Q: What surface does this nanobody cover on its target, the bacterial DNA sulfur modification protein DndE?

The target sequence is: MIGAPVETVRVNELGKRHLSTLKRRTGIKNWNVICRWALCLSLADPSRPPVIDKGNWSNVEMSWSTFAGQYRELYALVLQARCQQDGFEGGQEVLAEQFRLHLHRGLTNLVSREETRDLKGFLGLVAS

The starting nanobody is: EVQLVESGGGLVQAGGSLRLSCVASGIPFDGIFLAWYRQPPGNERDWVATILGSIKVYADSVKGRFTVSRDNAKNTLYLQMNSLEPEDTATYYCWDALDDIWGQGTLVTVSS

Backbone model:
Amino acid sequence: MIGAPVETVRVNELGKRHLSTLKRRTGIKNWNVICRWALCLSLADPSRPPVIDKGNWSNVEMSWSTFAGQYRELYALVLQARCQQDGFEGGQEVLAEQFRLHLHRGLTNLVSREETRDLKGFLGLVAS
Amino acid sequence: EVQLVESGGGLVQAGGSLRLSCVASGIPFDGIFLAWYRQPPGNERDWVATILGSIKVYADSVKGRFTVSRDNAKNTLYLQMNSLEPEDTATYYCWDALDDIWGQGTLVTVSS
């Protein structure tokens, strides 16, 4: 049984700016979609995510079930597997922290891919 | 546009092995979050296995018997199925989680 890593998915102010940029650039209207891409991009990156600014949470938030949709257990499972791969001890607090770090790293990484600035590099996020 | 095409299904006797393939096209970032599902006759689709980067996660019912893998050069997802049981009979689907795109499916029938 895999519970949600967080009850509420939140982003800090930098994450909100990244989300706004990505929504404008890709045309994707539902930001839970962008956030799922961000999480998965970060989880696939073998490096550990850096710390984030926890002092300025934005007004962008949604429930775990809104974030993950009907696949909520699967996203929780892959996060847990990544944490085990990184050698972190289990527990809800560790899972929540790793979720936040990966989400924010993923948003930064998605925005950074804009450096090529063409639709070919972003085709997976924009319906052709 | 993302397209997924499964192959490798067929009839096999219990205890046997099969390897399924899913050839993906149009998947961004090399199809980072891919999964196998199966639909037994008359039932709903059940999750089987998932691959995300180096992360591989399996349903309890297939752990130790099934192995998911991918070949990035061929943009192909694989499911190696060993020690097959009649309960593994199903149509197997490849799924791209991030784009929510399904393949057409490949039928696996395991006879006793």
């Amino acid at each position: 049984m895999i519970g949600a890593p967080v009850e509420t998915v939140r982003v800090n102010e930098l994450g909100k700016r990244h989300l706004s940029t990505l929504k404008r650039r890709t045309g994707i209207k539902n930001w839970n979609v962008i956030c799922r891409w961000a999480l998965c991009l970060s989880l696939a990156d073998p490096s550990r995510p850096p710390v984030i600014d926890k002092g300025n949470w934005s007004n962008v938030e949604m429930s775990w079930s809104t974030f993950a949709g009907q696949y909520r257990e699967l996203y929780a499972l892959v996060l847990q597997a990544r944490c085990q791969q990184d050698g972190f001890e289990g527990g809800q607090e560790v899972l929540a922290e790793q979720f936040r770090l990966h989400l924010h790293r993923g948003l930064t990484n998605l925005v950074s891919r804009e450096e090529t600035r063409d639709l070919k590099g972003f085709l997976g996020l924009v319906a052709s | 546009e993302v397209q997924l095409v499964e192959s490798g299904g067929g009839l096999v006797q219990a205890g046997g092995s099969l390897r399924l393939s899913c050839v993906a096209s149009g998947i961004p970032f090399d199809g980072i979050f891919l999964a196998w599902y199966r639909q037994p006759p008359g039932n709903e689709r059940d999750w089987v296995a998932t691959i995300l980067g180096s992360i591989k996660v399996y349903a309890d019912s297939v752990k130790g018997r099934f192995t998911v893998s991918r070949d990035n050069a061929k943009n192909t997802l694989y499911l190696q199925m060993n020690s097959l049981e009649p309960e593994d009979t199903a149509t197997y689907y490849c799924w791209d989680a991030l784009d929510d795109i399904w393949g057409q499916g490949t039928l696996v029938t395991v006879s006793s």

A: It covers a mostly helical, largely nonpolar patch that includes target W37, C40, L43, Y71, L74, Y75, L77 and V78, along with the polar R36, R82, Q85 and R113. Numbering runs sequentially along each chain and follows no antibody scheme. Every structure and effect here is predicted, and none rests on a binding measurement.

Q: With the starting nanobody as the working design, what does F29M do?

A: Binder F29, in CDR1, lies against target W37 and R113. Predicted binding is essentially unchanged with methionine, and the working design keeps F29. M29 makes no lasting contact with the target, which suggests that the ring's contacts are dispensable.

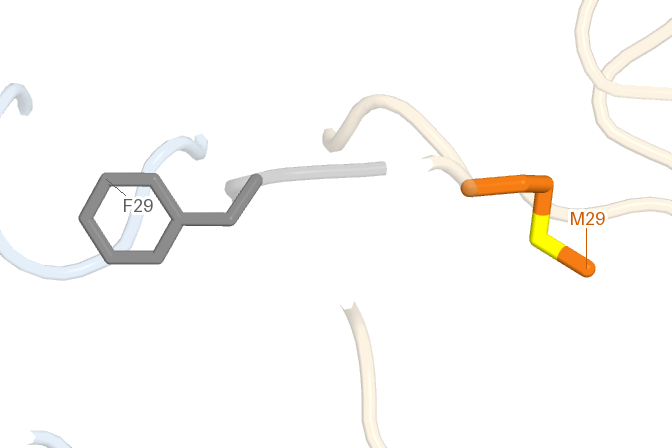
F29M, with the old binder laid onto the new pose, the old side chain gray and the new one orange; target residues, blue in the close-ups, are too distant to be drawn here. The close-ups each come from a single predicted structure, whose polar contacts are dashed; the text goes by what most predictions agree on, which may be fewer bonds.

Q: What about F33D, also in CDR1?

A: Binder F33 sits among target C40, L74, Y75 and V78. Aspartate is expected to reduce affinity greatly and is not adopted. This design has no reliable modelled pose. A likely reason is the cost of burying a charge among side chains that cannot compensate for it.

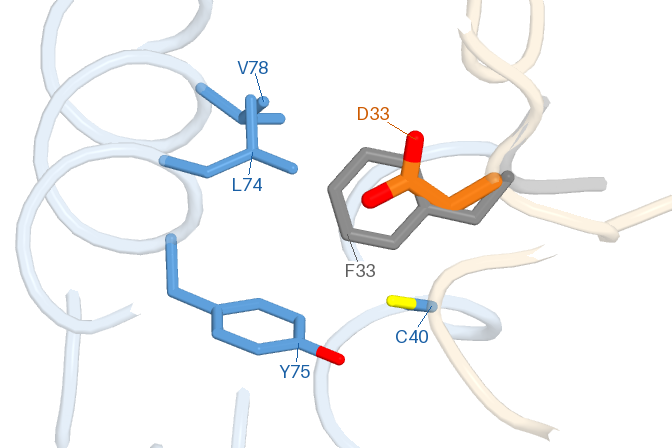
F33D, with target C40, L74, Y75 and V78.

Q: How does L52F fare in CDR2?

A: Binder L52 nestles against target C40, L43 and V78. The substitution brings a large predicted loss, so leucine stays. The binder can no longer be placed with confidence, perhaps because a broad, rigid ring fits poorly where a branched side chain sits.

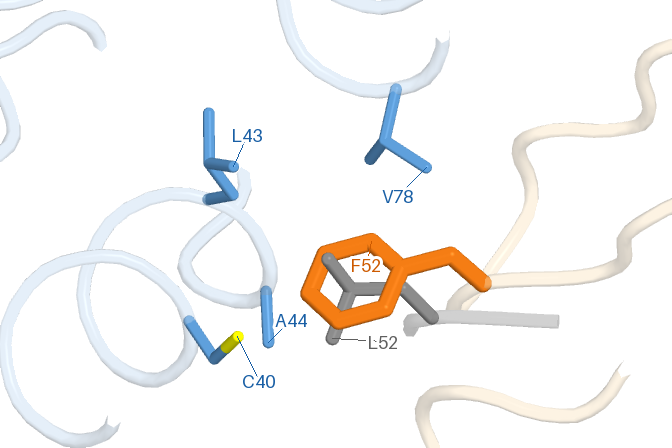
L52F, with target C40, L43, A44 and V78.

Q: And I55V, in the same loop?

A: Binder I55 touches target L43 and R82. Valine is predicted to be tolerated, without a gain, and I55 remains. V55 meets target A81 and R82, so a slightly shorter nonpolar side chain seems to find comparable contact nearby.

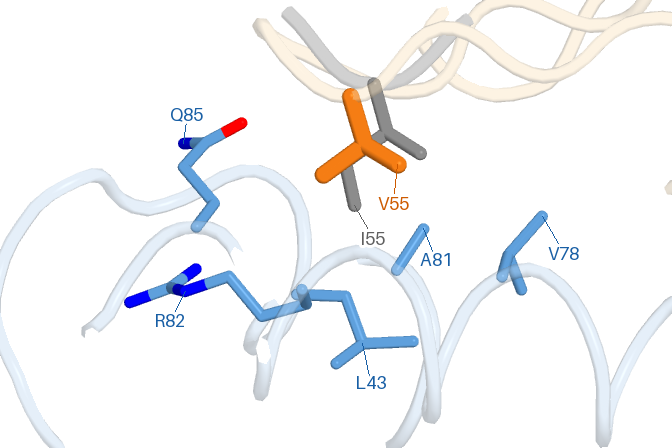
I55V, with target L43, V78, A81, R82 and Q85.

Q: What happens with S54G?

A: Binder S54, in CDR2, forms a hydrogen bond with target Q85. Predicted binding is about the same with glycine, and serine is retained. G54 only grazes Q85. The serine's bond probably adds little, as is common when water can satisfy both partners.

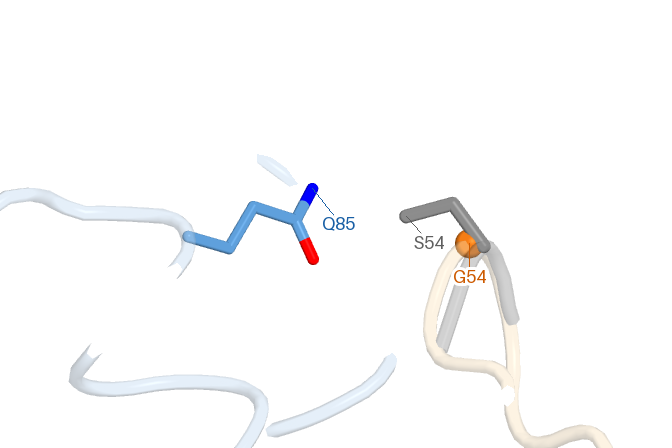
S54G, with target Q85.

Q: What does F33M do?

A: It replaces the binder ring that contacts target C40, L74, Y75 and V78. Predicted binding is improved, and F33M enters the working design. M33 touches the same residues, and its flexible, nonpolar chain may fit them more comfortably. Elsewhere, binder P28 gains contact with target L125, binder I32 meets target W37, and the backbone of binder S54 hydrogen-bonds to target Q85. The hydrogen bond from binder D100 to target Y71 is lost. The benefit may therefore involve a resettling of the wider interface.

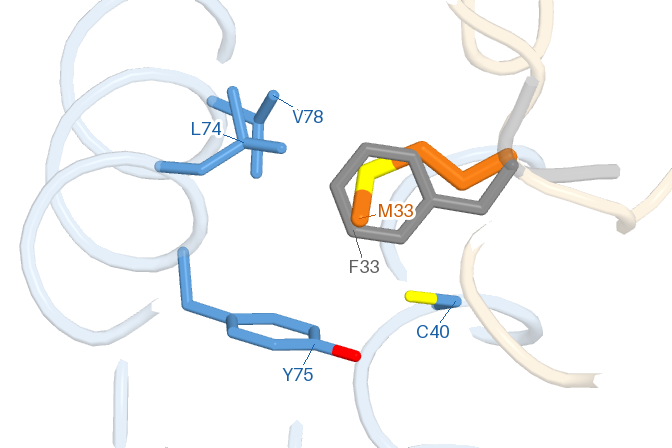
F33M, with target C40, L74, Y75 and V78.

Q: With M33 in place, what is the effect of L52G?

A: Binder L52 now contacts target A44 as well as C40, L43 and V78. Glycine is predicted to be severely damaging and is not carried forward. No dependable pose emerges. Removing the side chain probably leaves this nonpolar surface uncovered and may also loosen CDR2.

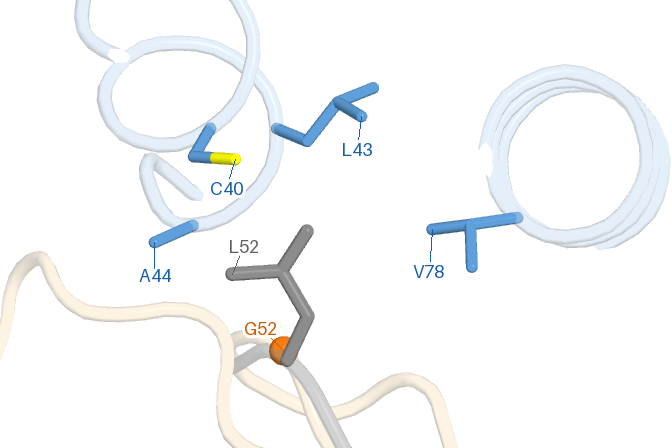
L52G, with target C40, L43, A44 and V78.

Q: How about G31V in CDR1?

A: Binder G31 just skims target C40, L41 and A44. Valine leaves predicted binding much as it is, so glycine stays. V31 finds no consistent partner on the target, and its added bulk apparently goes unused.

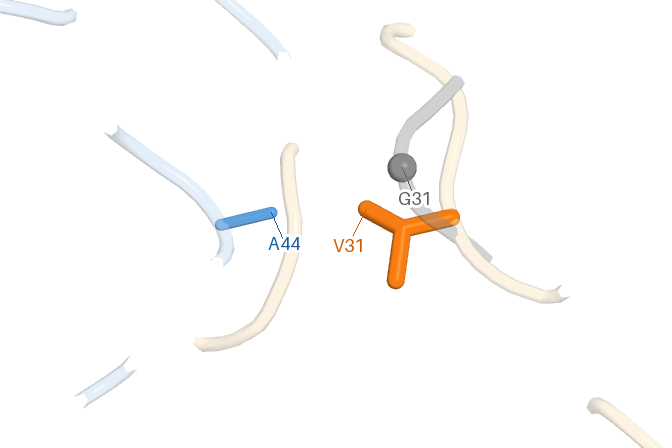
G31V, with target A44.

Q: What does L52F do in the M33 background?

A: The binder leucine rests against target C40, L43, A44 and V78. Predicted binding is again sharply reduced, and L52 is kept. The pose is uncertain here too, suggesting that the change at binder position 33 does not help accommodate a ring at 52.

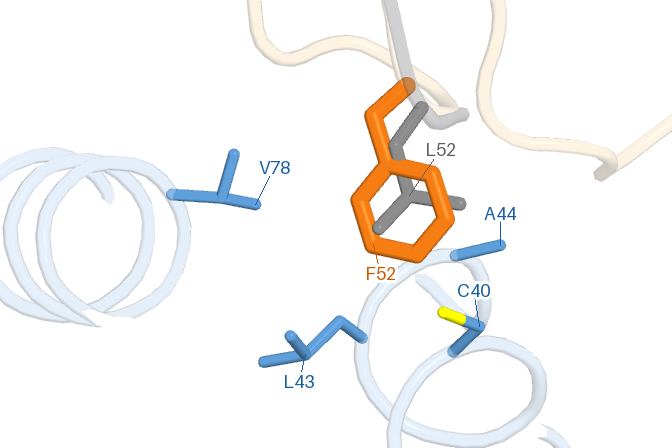
L52F in the M33 background, with target C40, L43, A44 and V78.

Q: And L52D?

A: This removes the same leucine from target C40, L43, A44 and V78. A large predicted loss follows, leaving the working design as it is. There is no trustworthy pose to inspect, but aspartate branches much as leucine does, so its charge and shorter reach are plausible causes.

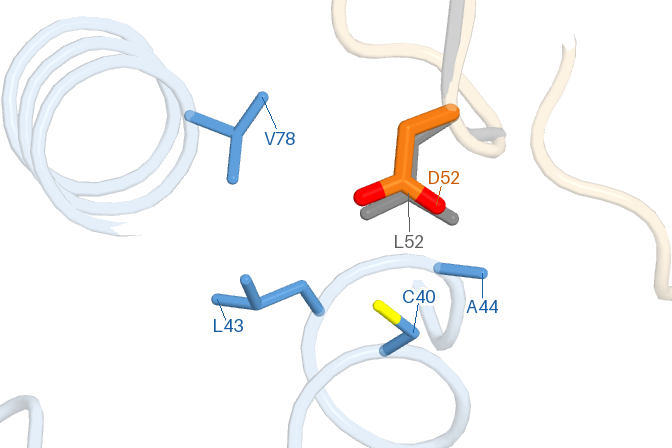
L52D, laid onto the earlier design's pose, with target C40, L43, A44 and V78.

Q: What comes of F29I?

A: In the working design, binder F29 touches target W37, R113 and L125. Isoleucine is predicted to be neutral and is not taken up. I29 has no stable hold on the target, and binder M33 loses contact with target C40. As with methionine at 29, the aromatic contacts appear optional.

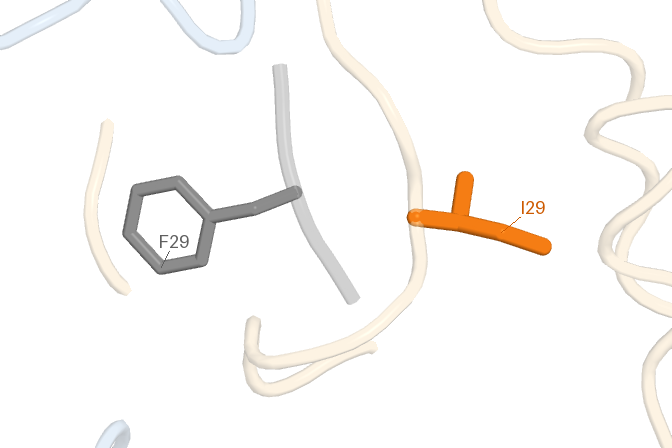
F29I, with the old binder laid onto the new pose and no target residue near enough to draw.

Q: What is predicted for L52K?

A: Binder L52 covers target C40, L43, A44 and V78. Lysine is expected to reduce affinity drastically, so it is set aside. The binder's placement becomes unreliable. Although lysine has a hydrocarbon stem, its length and charged tip probably suit this nonpolar site poorly.

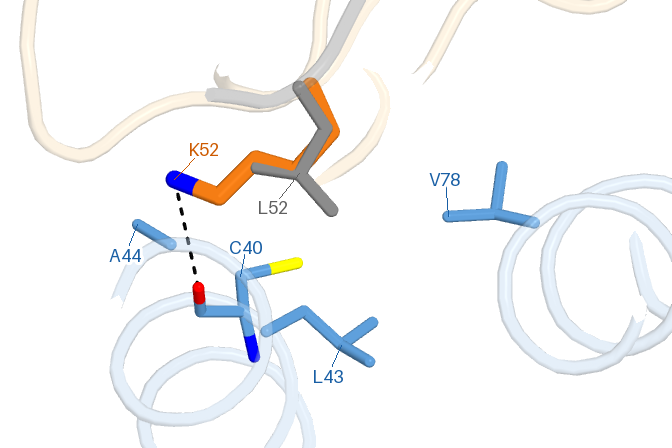
L52K, with target C40, L43, A44 and V78.

Q: How does F29W compare with the working design?

A: Binder F29 lies alongside target W37, R113 and L125. With tryptophan, predicted binding is effectively unchanged, and F29 stays. The larger ring forms no persistent target contact, while binder V57 loses touch with target L77. This design also suggests that the interface depends little on the side chain at 29.

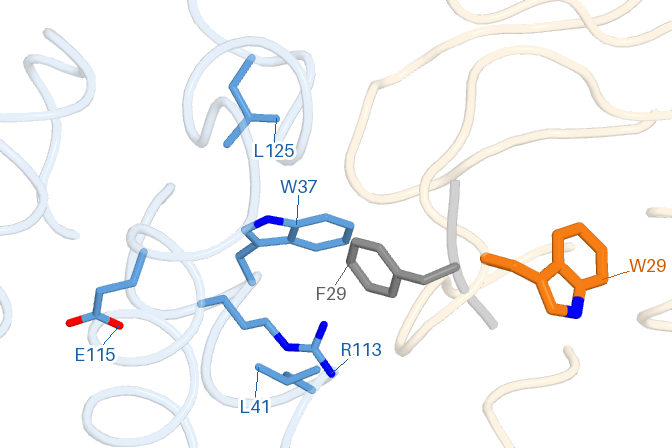
F29W, with target W37, L41, R113, E115 and L125.

Q: What about I27Y?

A: Binder I27, in CDR1, has no regular contact with the target. Tyrosine is predicted to be tolerated but offers no advantage, so I27 remains. Y27 reaches target F122, while binder P28 and V57 lose their contacts with target L125 and L77, respectively. The new aromatic contact may be too minor to matter, or those losses may offset it.

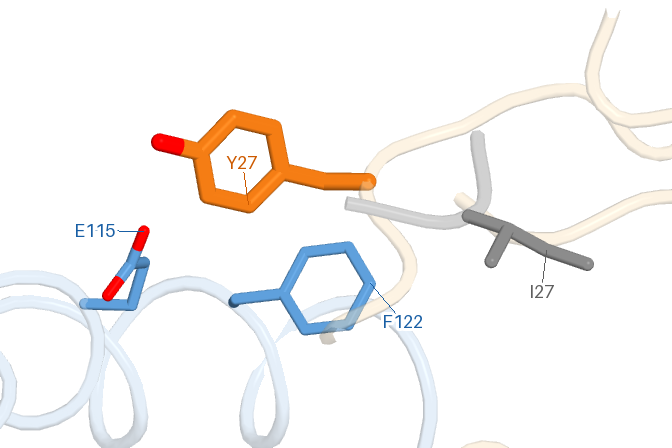
I27Y, with target E115 and F122.

Q: And P28V, next to it?

A: Binder P28 leans on target L125. Valine is expected to enhance affinity, and the working design now carries P28V with F33M. V28 itself makes no sustained target contact. Instead, binder D30 comes to rest against target R113, and binder I32 leaves target W37. Replacing proline may free the CDR1 backbone to position its other residues better, although the contacts alone do not establish the cause.

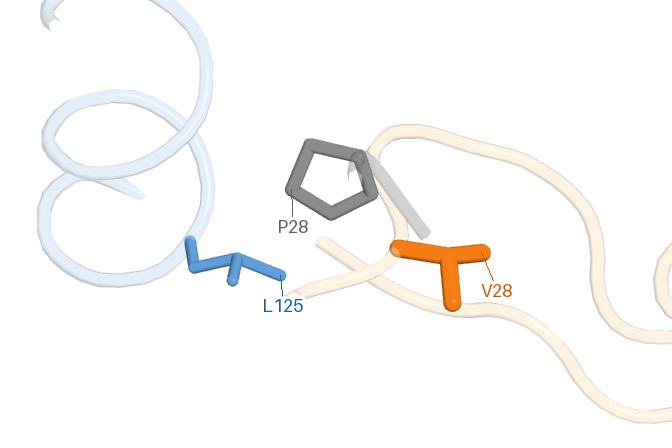
P28V, with target L125.

Q: With V28 and M33 in place, what does L52W do?

A: Binder L52 here touches target C40, L43 and V78. Tryptophan is predicted to be highly damaging, and leucine is retained. The design lacks a convincing pose. As with phenylalanine, the ring system is probably too bulky or too flat for the available space.

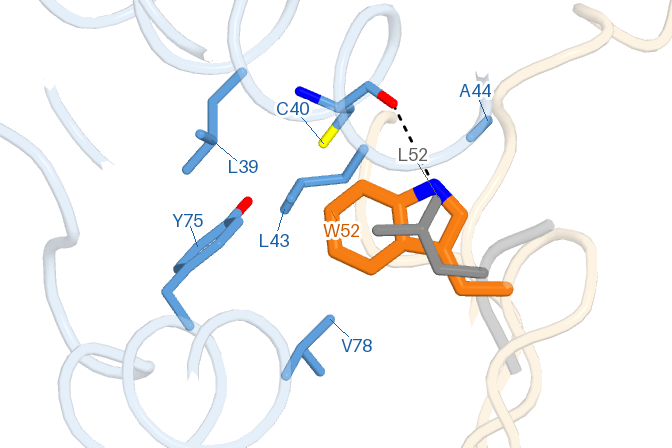
L52W, with target L39, C40, L43, A44, Y75 and V78.

Q: What is the effect of D30E in CDR1?

A: Binder D30 lies against target R113 and forms a salt bridge with it. There is no clear predicted gain or loss, so D30 stays. E30 preserves the salt bridge, while its longer side chain rests on target L41. Either acid seems able to pair with the arginine.

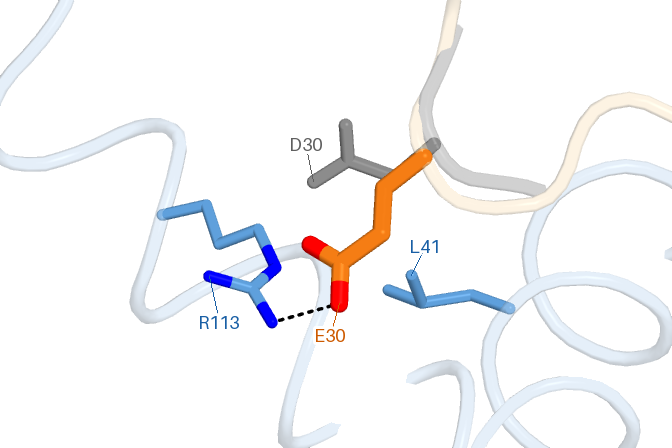
D30E, with target L41 and R113.

Q: How does D99R fare in CDR3?

A: Binder D99 only brushes target W37 and L125. Predicted binding is roughly unchanged by the charge reversal, which is not carried forward. R99 lies against target W37 and G124 and hydrogen-bonds to the backbone of target F122 and L123. Binder I32 also meets target W37, and binder Y37 and W102 meet target Y71. However, binder F29 loses target L41 and L110, and binder D30 no longer rests against target R113. The design seems to trade one set of contacts for another of similar worth.

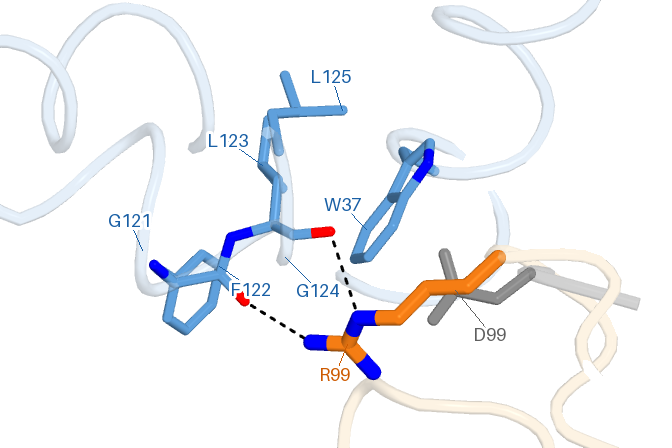
D99R, with target W37, G121, F122, L123, G124 and L125.

Q: What happens with L52M?

A: Binder L52 sits against target C40, L43 and V78. Methionine brings a large predicted loss, so the working design keeps leucine. M52 touches those same residues, though binder M33 loses target C40. The contacts do not readily explain so large an effect. Leucine's branched shape may fill the site in a way that an unbranched chain cannot.

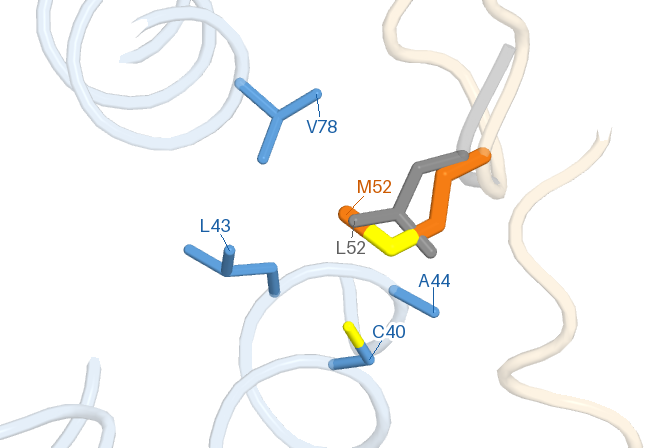
L52M, with target C40, L43, A44 and V78.

Q: Which design comes out best overall?

A: It is the nanobody with P28V and F33M. Its predicted binding is improved over the start, and its interface is modelled with confidence.

Its sequence is: EVQLVESGGGLVQAGGSLRLSCVASGIVFDGIMLAWYRQPPGNERDWVATILGSIKVYADSVKGRFTVSRDNAKNTLYLQMNSLEPEDTATYYCWDALDDIWGQGTLVTVSS

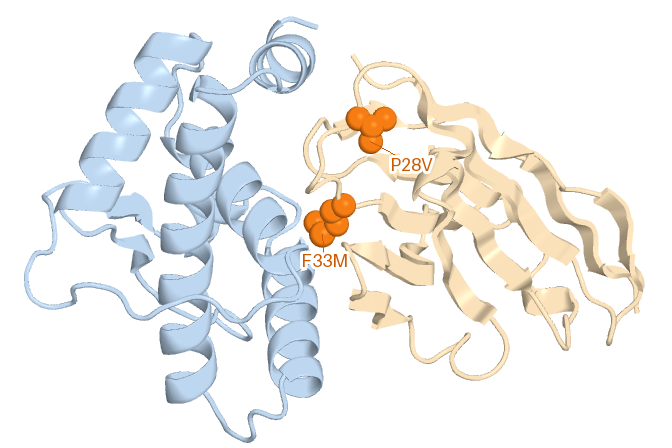
The whole final complex, with the target pale blue, the binder pale orange and the side chains from P28V and F33M as orange spheres.

Q: What does this target want from a binder?

A: The predictions favor closely fitting nonpolar side chains at binder positions 33 and 52. Position 52, facing target C40, L43 and V78, calls for leucine: glycine, aspartate, lysine, phenylalanine, tryptophan and even methionine all bring large predicted losses. At position 33, facing target C40, L74, Y75 and V78, methionine is favored over phenylalanine.

Around them in the modelled complex, binder W47, T50, V57 and W95 together cover target Y71, L74 and L77. Binder L98 meets target R36, W37, C40 and Y75, and binder D100 hydrogen-bonds to target Y71. These positions are not varied, so their preferences remain unknown.

In CDR1, the predictions favor valine over proline at 28, probably for its effect on the loop, and accept either acid at 30 opposite target R113. Binder positions 27, 29, 31, 54, 55 and 99 tolerate the substitutions examined, and new contacts there bring no predicted gain. What the predictions argue against is an acidic side chain at 33, and changing the size, shape or charge of the leucine at 52.